# Heavy- and light-chain loops on a DUF3168 domain protein

The target is a DUF3168 domain-containing protein from Methanosarcinaceae.

Target sequence: MTSVHGALRNLLLQDSSVADLISDRIYPLRLPLDCQMPAISIHKISNPIDHVTGFATPRYQFSCWSGTYAQVQQLSDAVIECLNRYKGVADGNPIKQIAYLDSHDAIEDGSGIFHIPIDFKIIHMR

Starting antibody Fv, heavy then light, each chain numbered sequentially: VH: DVQLQESGPSLVKPSQTLSLTCSVTGDSITREAWSWIRKFPGNRLEYMGFVFSSGKTEYNPSLKSRISITRDTSKNQYYLDLNSVTTEDTATYYCANGGPYYWGQGTLVTVSA VL: DIVLTQSPATLSVTPGNSVSLSCRASQSVRNYVHWYQQKSHESPRLLIKYSSTLESGIPSRFSGSGSGTDFTLSINSVETEDFGMYFCQQGNQRPYTFGGGTKLEIK

Predicted complex (target, then binder):
């Protein structure tokens, strides 16, 4: 897969500080039923394209999930360190920059599962 | 705490398959990645490969199709198979987590006629 | 593969003196270098994670520094139990690779 989504997944899997926590538990959109924690889900929030230049600047959300607050914080820090200010060719995708936008703490009511969604902007030529 | 123990034969003949077992206690092997590393005479270390929590594997390209890492989650064990061994495969073999930050005790395997 | 070159190969030291061990990577590995000690007939023991983070239970006389391609393990006031082999390992890119080791021995 040479998609931007697949390239982002592979960047995370290659980073030992991320892989140490989640192994390969990275999923599109939502976690599978009974998924072991910690884990990451990835989805695209938007994909604006500059009609003059042809650059695409999709916004992706990387959701970190864990049963403990300490572990979800550790995972979110590792994801940010892995991706922020990345520039290069990822799986054949020339990425001009990955820019951290925002994150916040959340907890799923009733389940006690901790969640930190992290938003990045990906700047690349289509 | 998680503990790792290697087991298997200490002597293997050339051209045969070297087969080792790592027994993991203290946690499920489905929680993280698990690896095999070997130390040659002369203190050279080689990261041989590992298995992800999903069961997918990655291998050192230097070992190509000779290596297979598998697991049995019901026994909480994972395995190394190294095919077509030569005397150059004589080494101390370690199981470890994926990093590898913590290691088993190691087992010396000698390949000799 | 990323090549790690450790120097010196052997370091002779009188207990009480301080030493530094070098690890150089063939390309940037960020701060993803780990240091291990291995004594005779033992498995490797993790000392330092991510260039400079001291593992729990490791004496404070051990420290690490560096980023990119050049890394250093320092032992302040070497003790007799510190003699043995020391390895660096990069965790930046699979397959992970190890340096050739530095033997620390009594002078």
């Amino acid at each position: 897969m040479t998609s931007v989504h697949g390239a982002l997944r592979n960047l995370l899997l290659q980073d030992s500080s991320v892989a140490d926590l989640i192994s390969d538990r990275i999923y599109p959109l939502r976690l599978p039923l009974d998924c072991q924690m910690p884990a990451i889900s990835i989805h695209k929030i938007s994909n604006p394209i500059d009609h003059v230049t042809g650059f695409a600047t999709p916004r992706y959300q990387f959701s970190c999930w864990s049963g403990t607050y300490a572990q979800v914080q550790q995972l979110s820090d590792a994801v940010i360190e892995c991706l922020n200010r990345y520039k290069g060719v990822a799986d054949g995708n020339p990425i001009k920059q990955i820019a951290y936008l925002d994150s916040h703490d959340a907890i799923e009511d009733g389940s006690g599962i901790f969640h930190i969604p992290i938003d990045f902007k990906i700047i690349h030529m289509r | 705490d998680v503990q790792l123990q290697e087991s298997g034969p200490s002597l293997v003949k050339p051209s045969q398959t070297l087969s080792l077992t790592c027994s993991v206690t203290g946690d499920s092997i489905t929680r993280e990645a698990w690896s095999w590393i070997r130390k040659f005479p002369g203190n050279r270390l080689e990261y041989m490969g590992f298995v992800f929590s999903s069961g997918k594997t990655e291998y050192n390209p230097s070992l190509k199709s000779r290596i297979s890492i598998t697991r049995d989650t019901s026994k909480n064990q994972y395995y190394l198979d190294l095919n077509s061994v030569t005397t150059e495969d004589t080494a101390t073999y370690y199981c470890a987590n994926g990093g590898p930050y913590y290691w088993g005790q190691g087992t010396l395997v000698t390949v000799s006629a | 593969d990323i090549v790690l070159t450790q120097s010196p190969a052997t370091l002779s030291v009188t207990p009480g003196n301080s030493v530094s061990l070098s690890c150089r990577a063939s390309q940037s590995v960020r701060n993803y270098v780990h240091w291990y000690q291995q004594k005779s007939h033992e498995s490797p023991r993790l000392l330092i994670k991510y260039s400079s983070t001291l593992e729990s239970g490791i004496p404070s006389r051990f420290s690490g520094s560096g980023s990119g391609t050049d890394f250093t393990l320092s032992i302040n006031s070497v003790e007799t139990e510190d003699f043995g082999m020391y390895f660096c390992q990069q965790g930046n890119q699979r397959p992970y690779t190890f340096g050739g080791g530095t033997k620390l021995e009594i002078k």

Every structure and every effect on binding described here is computed from models, not measured, and should be read as a prediction.

## Both chains across the D15–D24 stretch

Step 1 makes four edits to the starting design: heavy F52N and Y101H, and light Y32S and R94Q. Together they are predicted to be strongly deleterious, so the starting design remains the current lead. In that lead, heavy F52 packs against target S23 and D24, and heavy Y101 hydrogen-bonds to and packs on target D20. Light Y32 does the same with target D15 and S17, while the light R94 side chain reaches the backbone of target L13. With the edits in place, none of these residues has a dependable modelled position. One plausible contributor is F52N, which puts a small polar group where an aromatic ring was packing, but the four effects can't be separated.

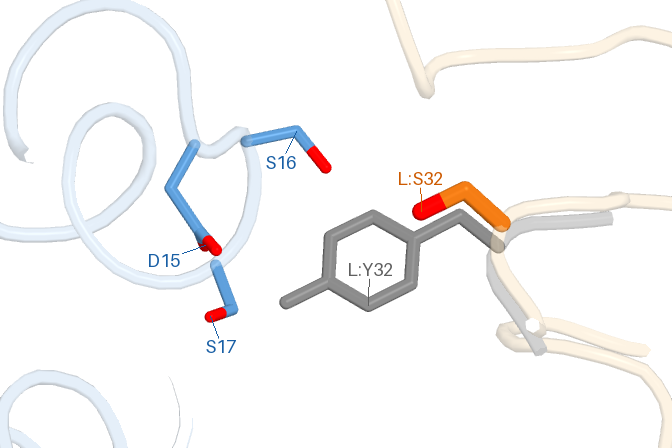
Close-up of light Y32S laid onto the earlier design's pose, with the old side chain in gray, the new one in orange and target residues D15, S16 and S17 in blue. The close-ups each come from a single predicted structure, whose polar contacts are dashed; the text goes by what most predictions agree on, which may be fewer bonds.

Step 2 returns to the current lead and tries heavy R31Y and K56R with light R30Y and Y50W. The set is predicted to weaken binding severely, and nothing is carried forward. Before the edits, the heavy R31 backbone hydrogen-bonds to target R25, light R30 forms a salt bridge with target D15, and light Y50 packs on target S17. Heavy K56 sits near target R9, a pairing of like charges that K56R does nothing to relieve. R30Y may hurt by removing the positive charge that faces D15, though the modelled interface is too uncertain to show which edit matters most.

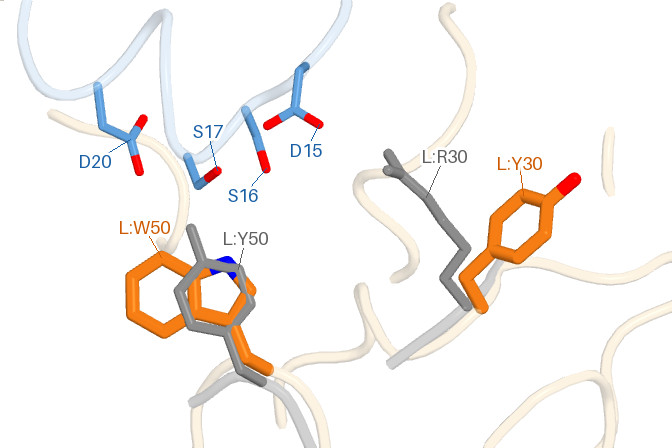
Close-up of light Y50W and R30Y laid onto the earlier design's pose, near target D15, S16, S17 and D20.

## Heavy CDR-H2 at S23, D24 and R25

Step 3 is a single edit, heavy S53H, and it is predicted to be strongly deleterious, so S53 stays. This serine is well used in the current lead: its backbone hydrogen-bonds to target S23, and its side chain hydrogen-bonds to S23, D24 and R25. With histidine there, the model no longer settles on a reliable interface. The likely reason is size, since an imidazole ring needs more room than a serine hydroxymethyl group. Because nothing else changes, the predicted loss belongs to this edit.

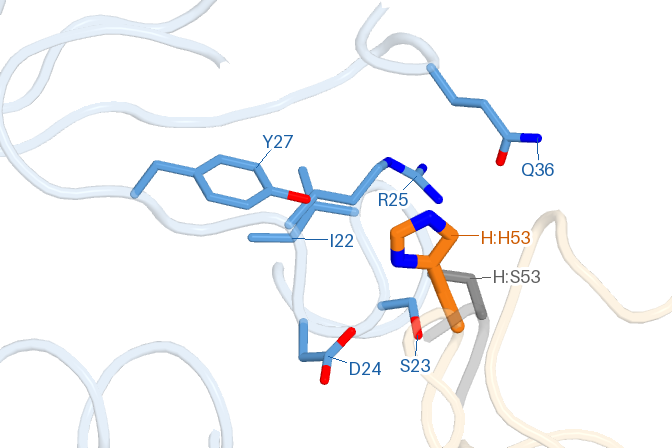
Close-up of heavy S53H with target I22, S23, D24, R25, Y27 and Q36.

Step 4 combines heavy S53K with light Y32L, G91V and R94S. This is also predicted to weaken binding greatly, and the current lead is unchanged. At position 53, a long, charged lysine replaces the compact serine. On the light chain, the edits alter Y32 at target D15 and S17, G91, whose backbone hydrogen-bonds to target S16, and R94 at the L13 backbone. None of the four new residues is placed with any certainty. Bulk at heavy 53 could again be part of the problem, but this combination can't prove it.

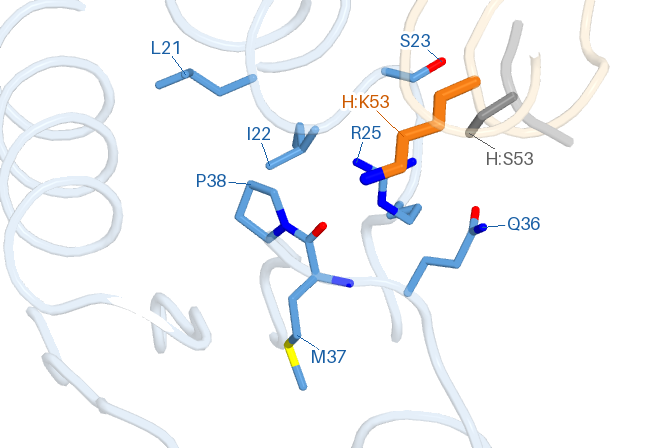
Close-up of heavy S53K laid onto the earlier design's pose, near target L21, I22, S23, R25, Q36, M37 and P38.

## Light CDR-L3 at Q14 and S16

Step 5 tests light N92S alone. It is predicted to be neutral, and N92 is kept. The asparagine makes only marginal contact with target Q14, and so does the serine. Nearby, light R94 gains packing on Q14, yet this brings no predicted advantage. The simplest inference is that one small polar residue has replaced another where little depends on it.

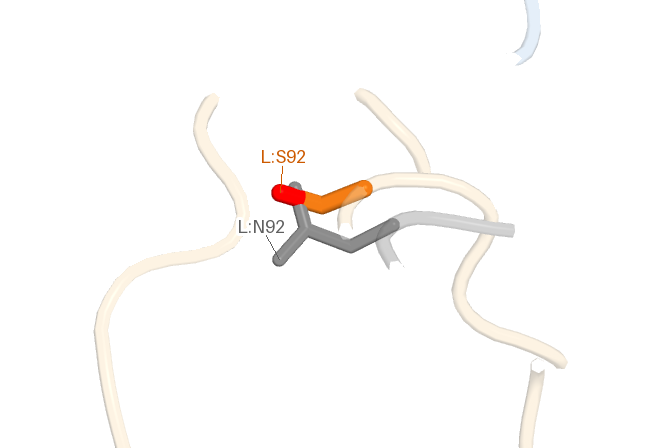
Close-up of light N92S, where no target residue is close enough to be drawn.

Step 6 edits both chains: heavy F52Y and Y101F, and light G91A and Y96F. The combination is predicted to be strongly deleterious and is not adopted. Heavy F52 and Y101 serve target S23, D24 and D20 as before, light G91 offers its backbone to target S16, and light Y96 only grazes S16. All four replacements lose a trustworthy placement. Y101F removes the hydroxyl, and with it that side chain's means of hydrogen-bonding to D20, which may contribute. The other three edits are equally open to suspicion.

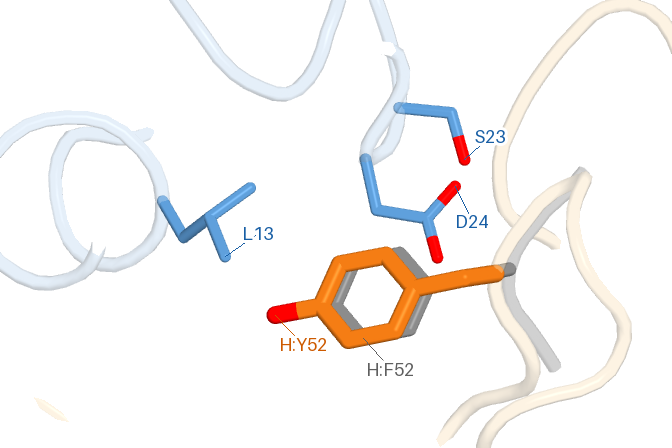
Close-up of heavy F52Y with target L13, S23 and D24.

## Light CDR-L1 beside D15

Step 7 brings together light R30S, Y32M and N92Y. Binding is predicted to weaken sharply, so all three are dropped. In the current lead, R30 forms its salt bridge with target D15, Y32 hydrogen-bonds to and packs on D15 and S17, and N92 lies at the edge of Q14. The model gives no firm position for any of the new side chains. Serine can't replace arginine's positive charge opposite D15, a reasonable partial explanation for a result that three edits share.

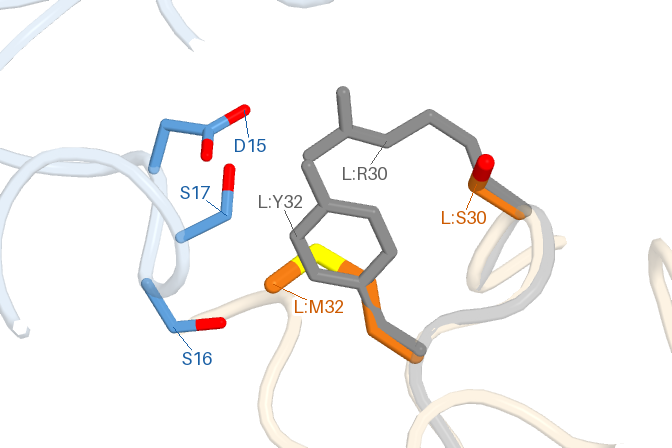
Close-up of light Y32M and R30S laid onto the earlier design's pose, near target D15, S16 and S17.

Step 8 tries light R30K, G91H and Y96H. The predicted effect is again strongly deleterious, and the current lead stands. Lysine keeps the positive charge opposite target D15, so loss of charge at position 30 can't account for this result. G91H may matter more, because it places a sizeable side chain where a glycine had brought its backbone within hydrogen-bonding reach of target S16. That remains an inference, as the modelled contacts are unreliable throughout.

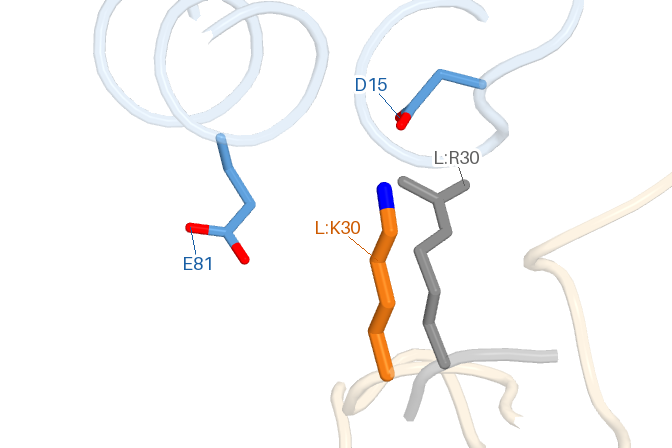
Close-up of light R30K with target D15 and E81.

Step 9 pairs heavy A33P, F52I and Y101H with light Y32L. This set is predicted to be strongly deleterious, and none of it is retained. Heavy A33 makes slight contact with target S23, while the other three positions hold the contacts with S23, D24, D20, D15 and S17 already described. No replacement is placed convincingly. Proline restricts the backbone, which could disturb CDR-H1, but the blame can't be divided among four edits.

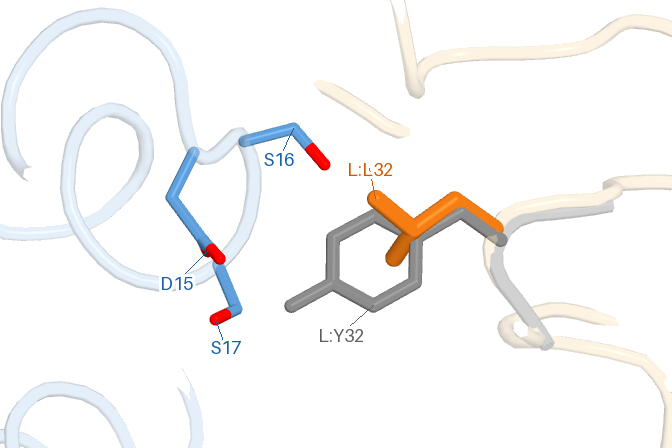
Close-up of light Y32L laid onto the earlier design's pose, near target D15, S16 and S17.

Step 10 makes light Y32L by itself. It is predicted to be beneficial, and L32 enters the current lead. On its own account the leucine looks poorer: the tyrosine's hydrogen bonds and packing at target D15 and S17 give way to light contact with D15, S16 and S17. Its neighbours in the light chain do more. The R30 side chain now hydrogen-bonds to the backbone of target E81, H34 hydrogen-bonds to S16, and G91 forms a backbone-to-backbone hydrogen bond with S16. Heavy S53 loses its bond to R25. Perhaps the smaller, nonpolar side chain allows this rearrangement. The result also suggests that the failures of steps 4 and 9 stem from the accompanying edits.

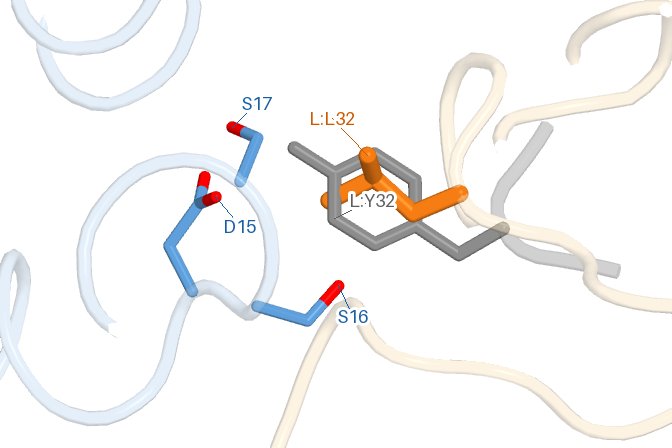
Close-up of light Y32L with target D15, S16 and S17.

## Heavy CDR-H3 near D20

Step 11 changes only the heavy chain, with A33G, E58L and G99S. The trio is predicted to strengthen binding and is carried forward. The direct contacts hardly explain why. Position 33 still just touches target S23, position 58 has no steady target contact before or after, and S99 adds slight contact with S16 to that with D20. On the light chain, the R94 backbone gains a hydrogen bond to target Q14, while H34 loses its bond to S16. No single edit can be credited.

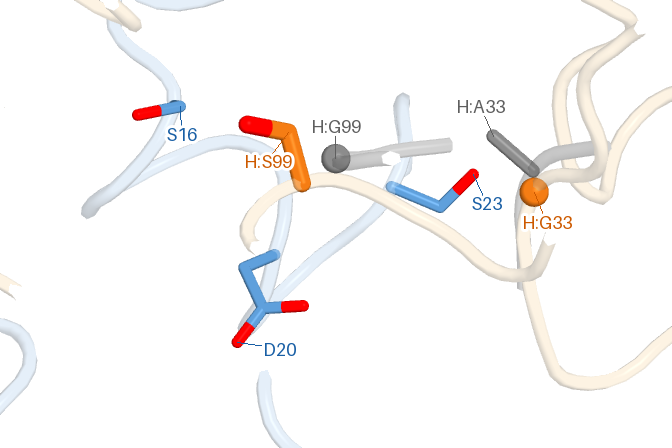
Close-up of heavy G99S and A33G with target S16, D20 and S23.

Step 12 applies heavy G33A, G98A and P100G, the first of which restores the original alanine. Binding is predicted to improve again, and all three edits join the current lead. A33 touches target S23 much as glycine did, A98 makes new but slight contact with D20, and G100 gives up the proline's slight contact there. Around them, heavy S99 now packs on D20, light H34 recovers its hydrogen bond to S16, and light K49 forms a salt bridge with D20. Heavy F52 loses packing on target L13. The opposite charges of K49 and D20 offer a plausible source of the gain, though which edit brings it about is unclear.

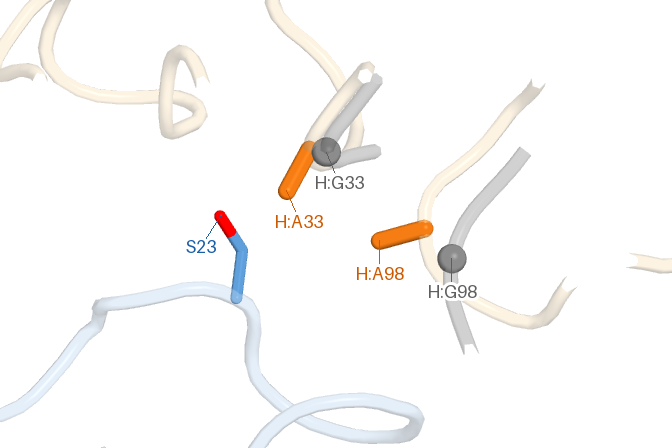
Close-up of heavy G33A and G98A with target S23.

## Heavy CDR-H1 and CDR-H3 around D20

Step 13 introduces heavy E32R and N97S with light R94F and Y96F. The set is predicted to be beneficial, and all four edits are kept. Heavy E32 had only brushed target S23, whereas R32 packs on D20 and forms a salt bridge with it. S97 adds a side-chain hydrogen bond to D20. The light chain pays for its edits: F94 retains only slight contact with Q14, and F96 loses the tyrosine's hydrogen bonds to the Q14 and S16 backbones but still packs on both residues.

The whole pose also shifts. The heavy T30 backbone gains a bond to target R25, the R31 side chain one to the M37 backbone, and A33 a backbone-to-backbone bond with A19. Heavy S54 loses its backbone bond to D24, and light R30 loses its contacts with D15 and the E81 backbone. Reversing the charge at heavy 32 to suit acidic D20 is the clearest likely benefit, but it is not isolated.

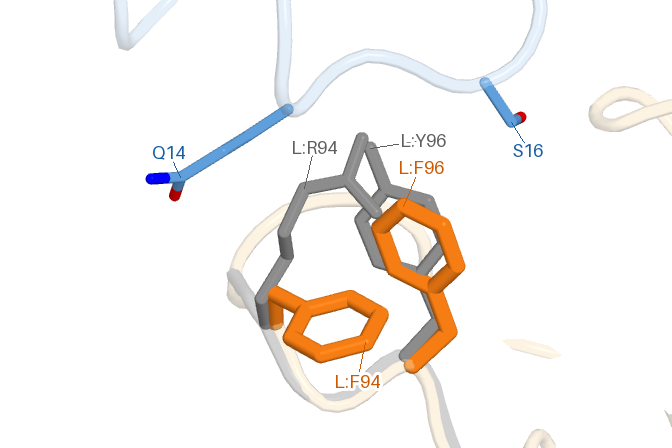
Close-up of light Y96F and R94F, with the old binder laid onto the new pose, near target Q14 and S16.

Step 14 tries heavy R31K, S53Y, S97N and A98M. The combination is predicted to be strongly deleterious, and the current lead is unchanged. K31 loses the contacts with target R25 and M37, and N97 loses the hydrogen bond to D20. Y53 keeps its backbone bond to S23 and packs on R25 and Q36, but the serine's side-chain bonds to S23 and D24 are gone. M98 still packs on A19 and D20 without the backbone bond to D20. The pose moves as well, and heavy R32, itself unedited, loses its salt bridge with D20. New contacts from heavy S54 to D24 and from light R30 and L32 to D15 and S17 evidently don't compensate. The weakened hold on acidic D20 is a likely part of the cause.

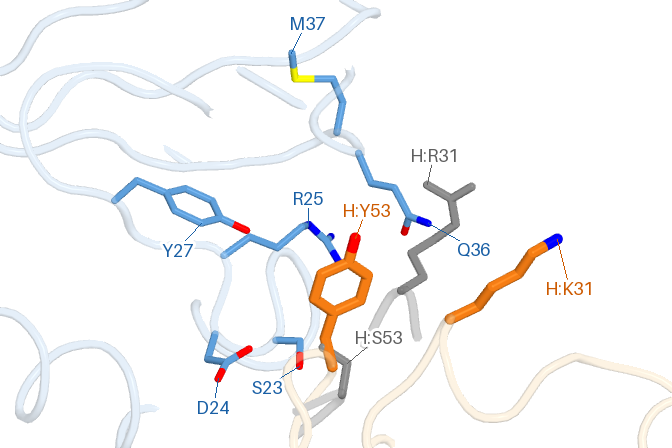
Close-up of heavy S53Y and R31K with target S23, D24, R25, Y27, Q36 and M37.

## The resulting interface

The best design is therefore the one reached at step 13, predicted to bind far more strongly than the starting antibody. It carries heavy E32R, E58L, N97S, G98A, G99S and P100G, and light Y32L, R94F and Y96F.

Final design, heavy then light: VH: DVQLQESGPSLVKPSQTLSLTCSVTGDSITRRAWSWIRKFPGNRLEYMGFVFSSGKTLYNPSLKSRISITRDTSKNQYYLDLNSVTTEDTATYYCASASGYYWGQGTLVTVSA VL: DIVLTQSPATLSVTPGNSVSLSCRASQSVRNLVHWYQQKSHESPRLLIKYSSTLESGIPSRFSGSGSGTDFTLSINSVETEDFGMYFCQQGNQFPFTFGGGTKLEIK

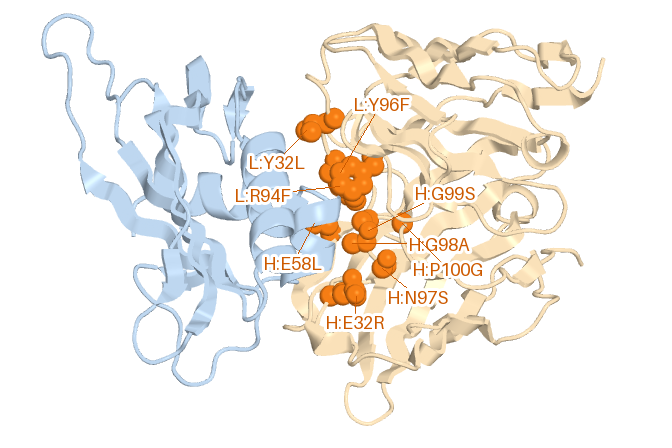
The whole final complex, with the target in pale blue, the binder in pale orange and the side chains that differ from the start as orange spheres.

## What this target wants from a binder

The predictions favor a heavy chain centered on target D20. Heavy R32 supplies a matching positive charge, S97 and S99 supply small hydrogen-bonding side chains, and A98 packs closely while its backbone also bonds to D20. These edits arrived in groups, so their individual value is uncertain.

At S23 and D24, heavy position 53 should stay small and polar. Histidine alone is predicted to be strongly deleterious, and lysine and tyrosine appear only in failing combinations. Heavy F52 packs on L13, S23 and D24, and keeping it is prudent, since asparagine, tyrosine and isoleucine were each tried only within failing sets.

On the light chain, leucine at 32 has the best support, having been tested alone. F96 suits packing on Q14 and S16. Y50 is worth keeping for its contacts with D15, S17, A78 and E81, and R30 for its reach to the C82 and N84 backbones and its packing on Y86. G91 is best left as glycine, with the caution that its replacements were never tested alone. Heavy K56 still sits near R9, and a residue without positive charge there remains untested.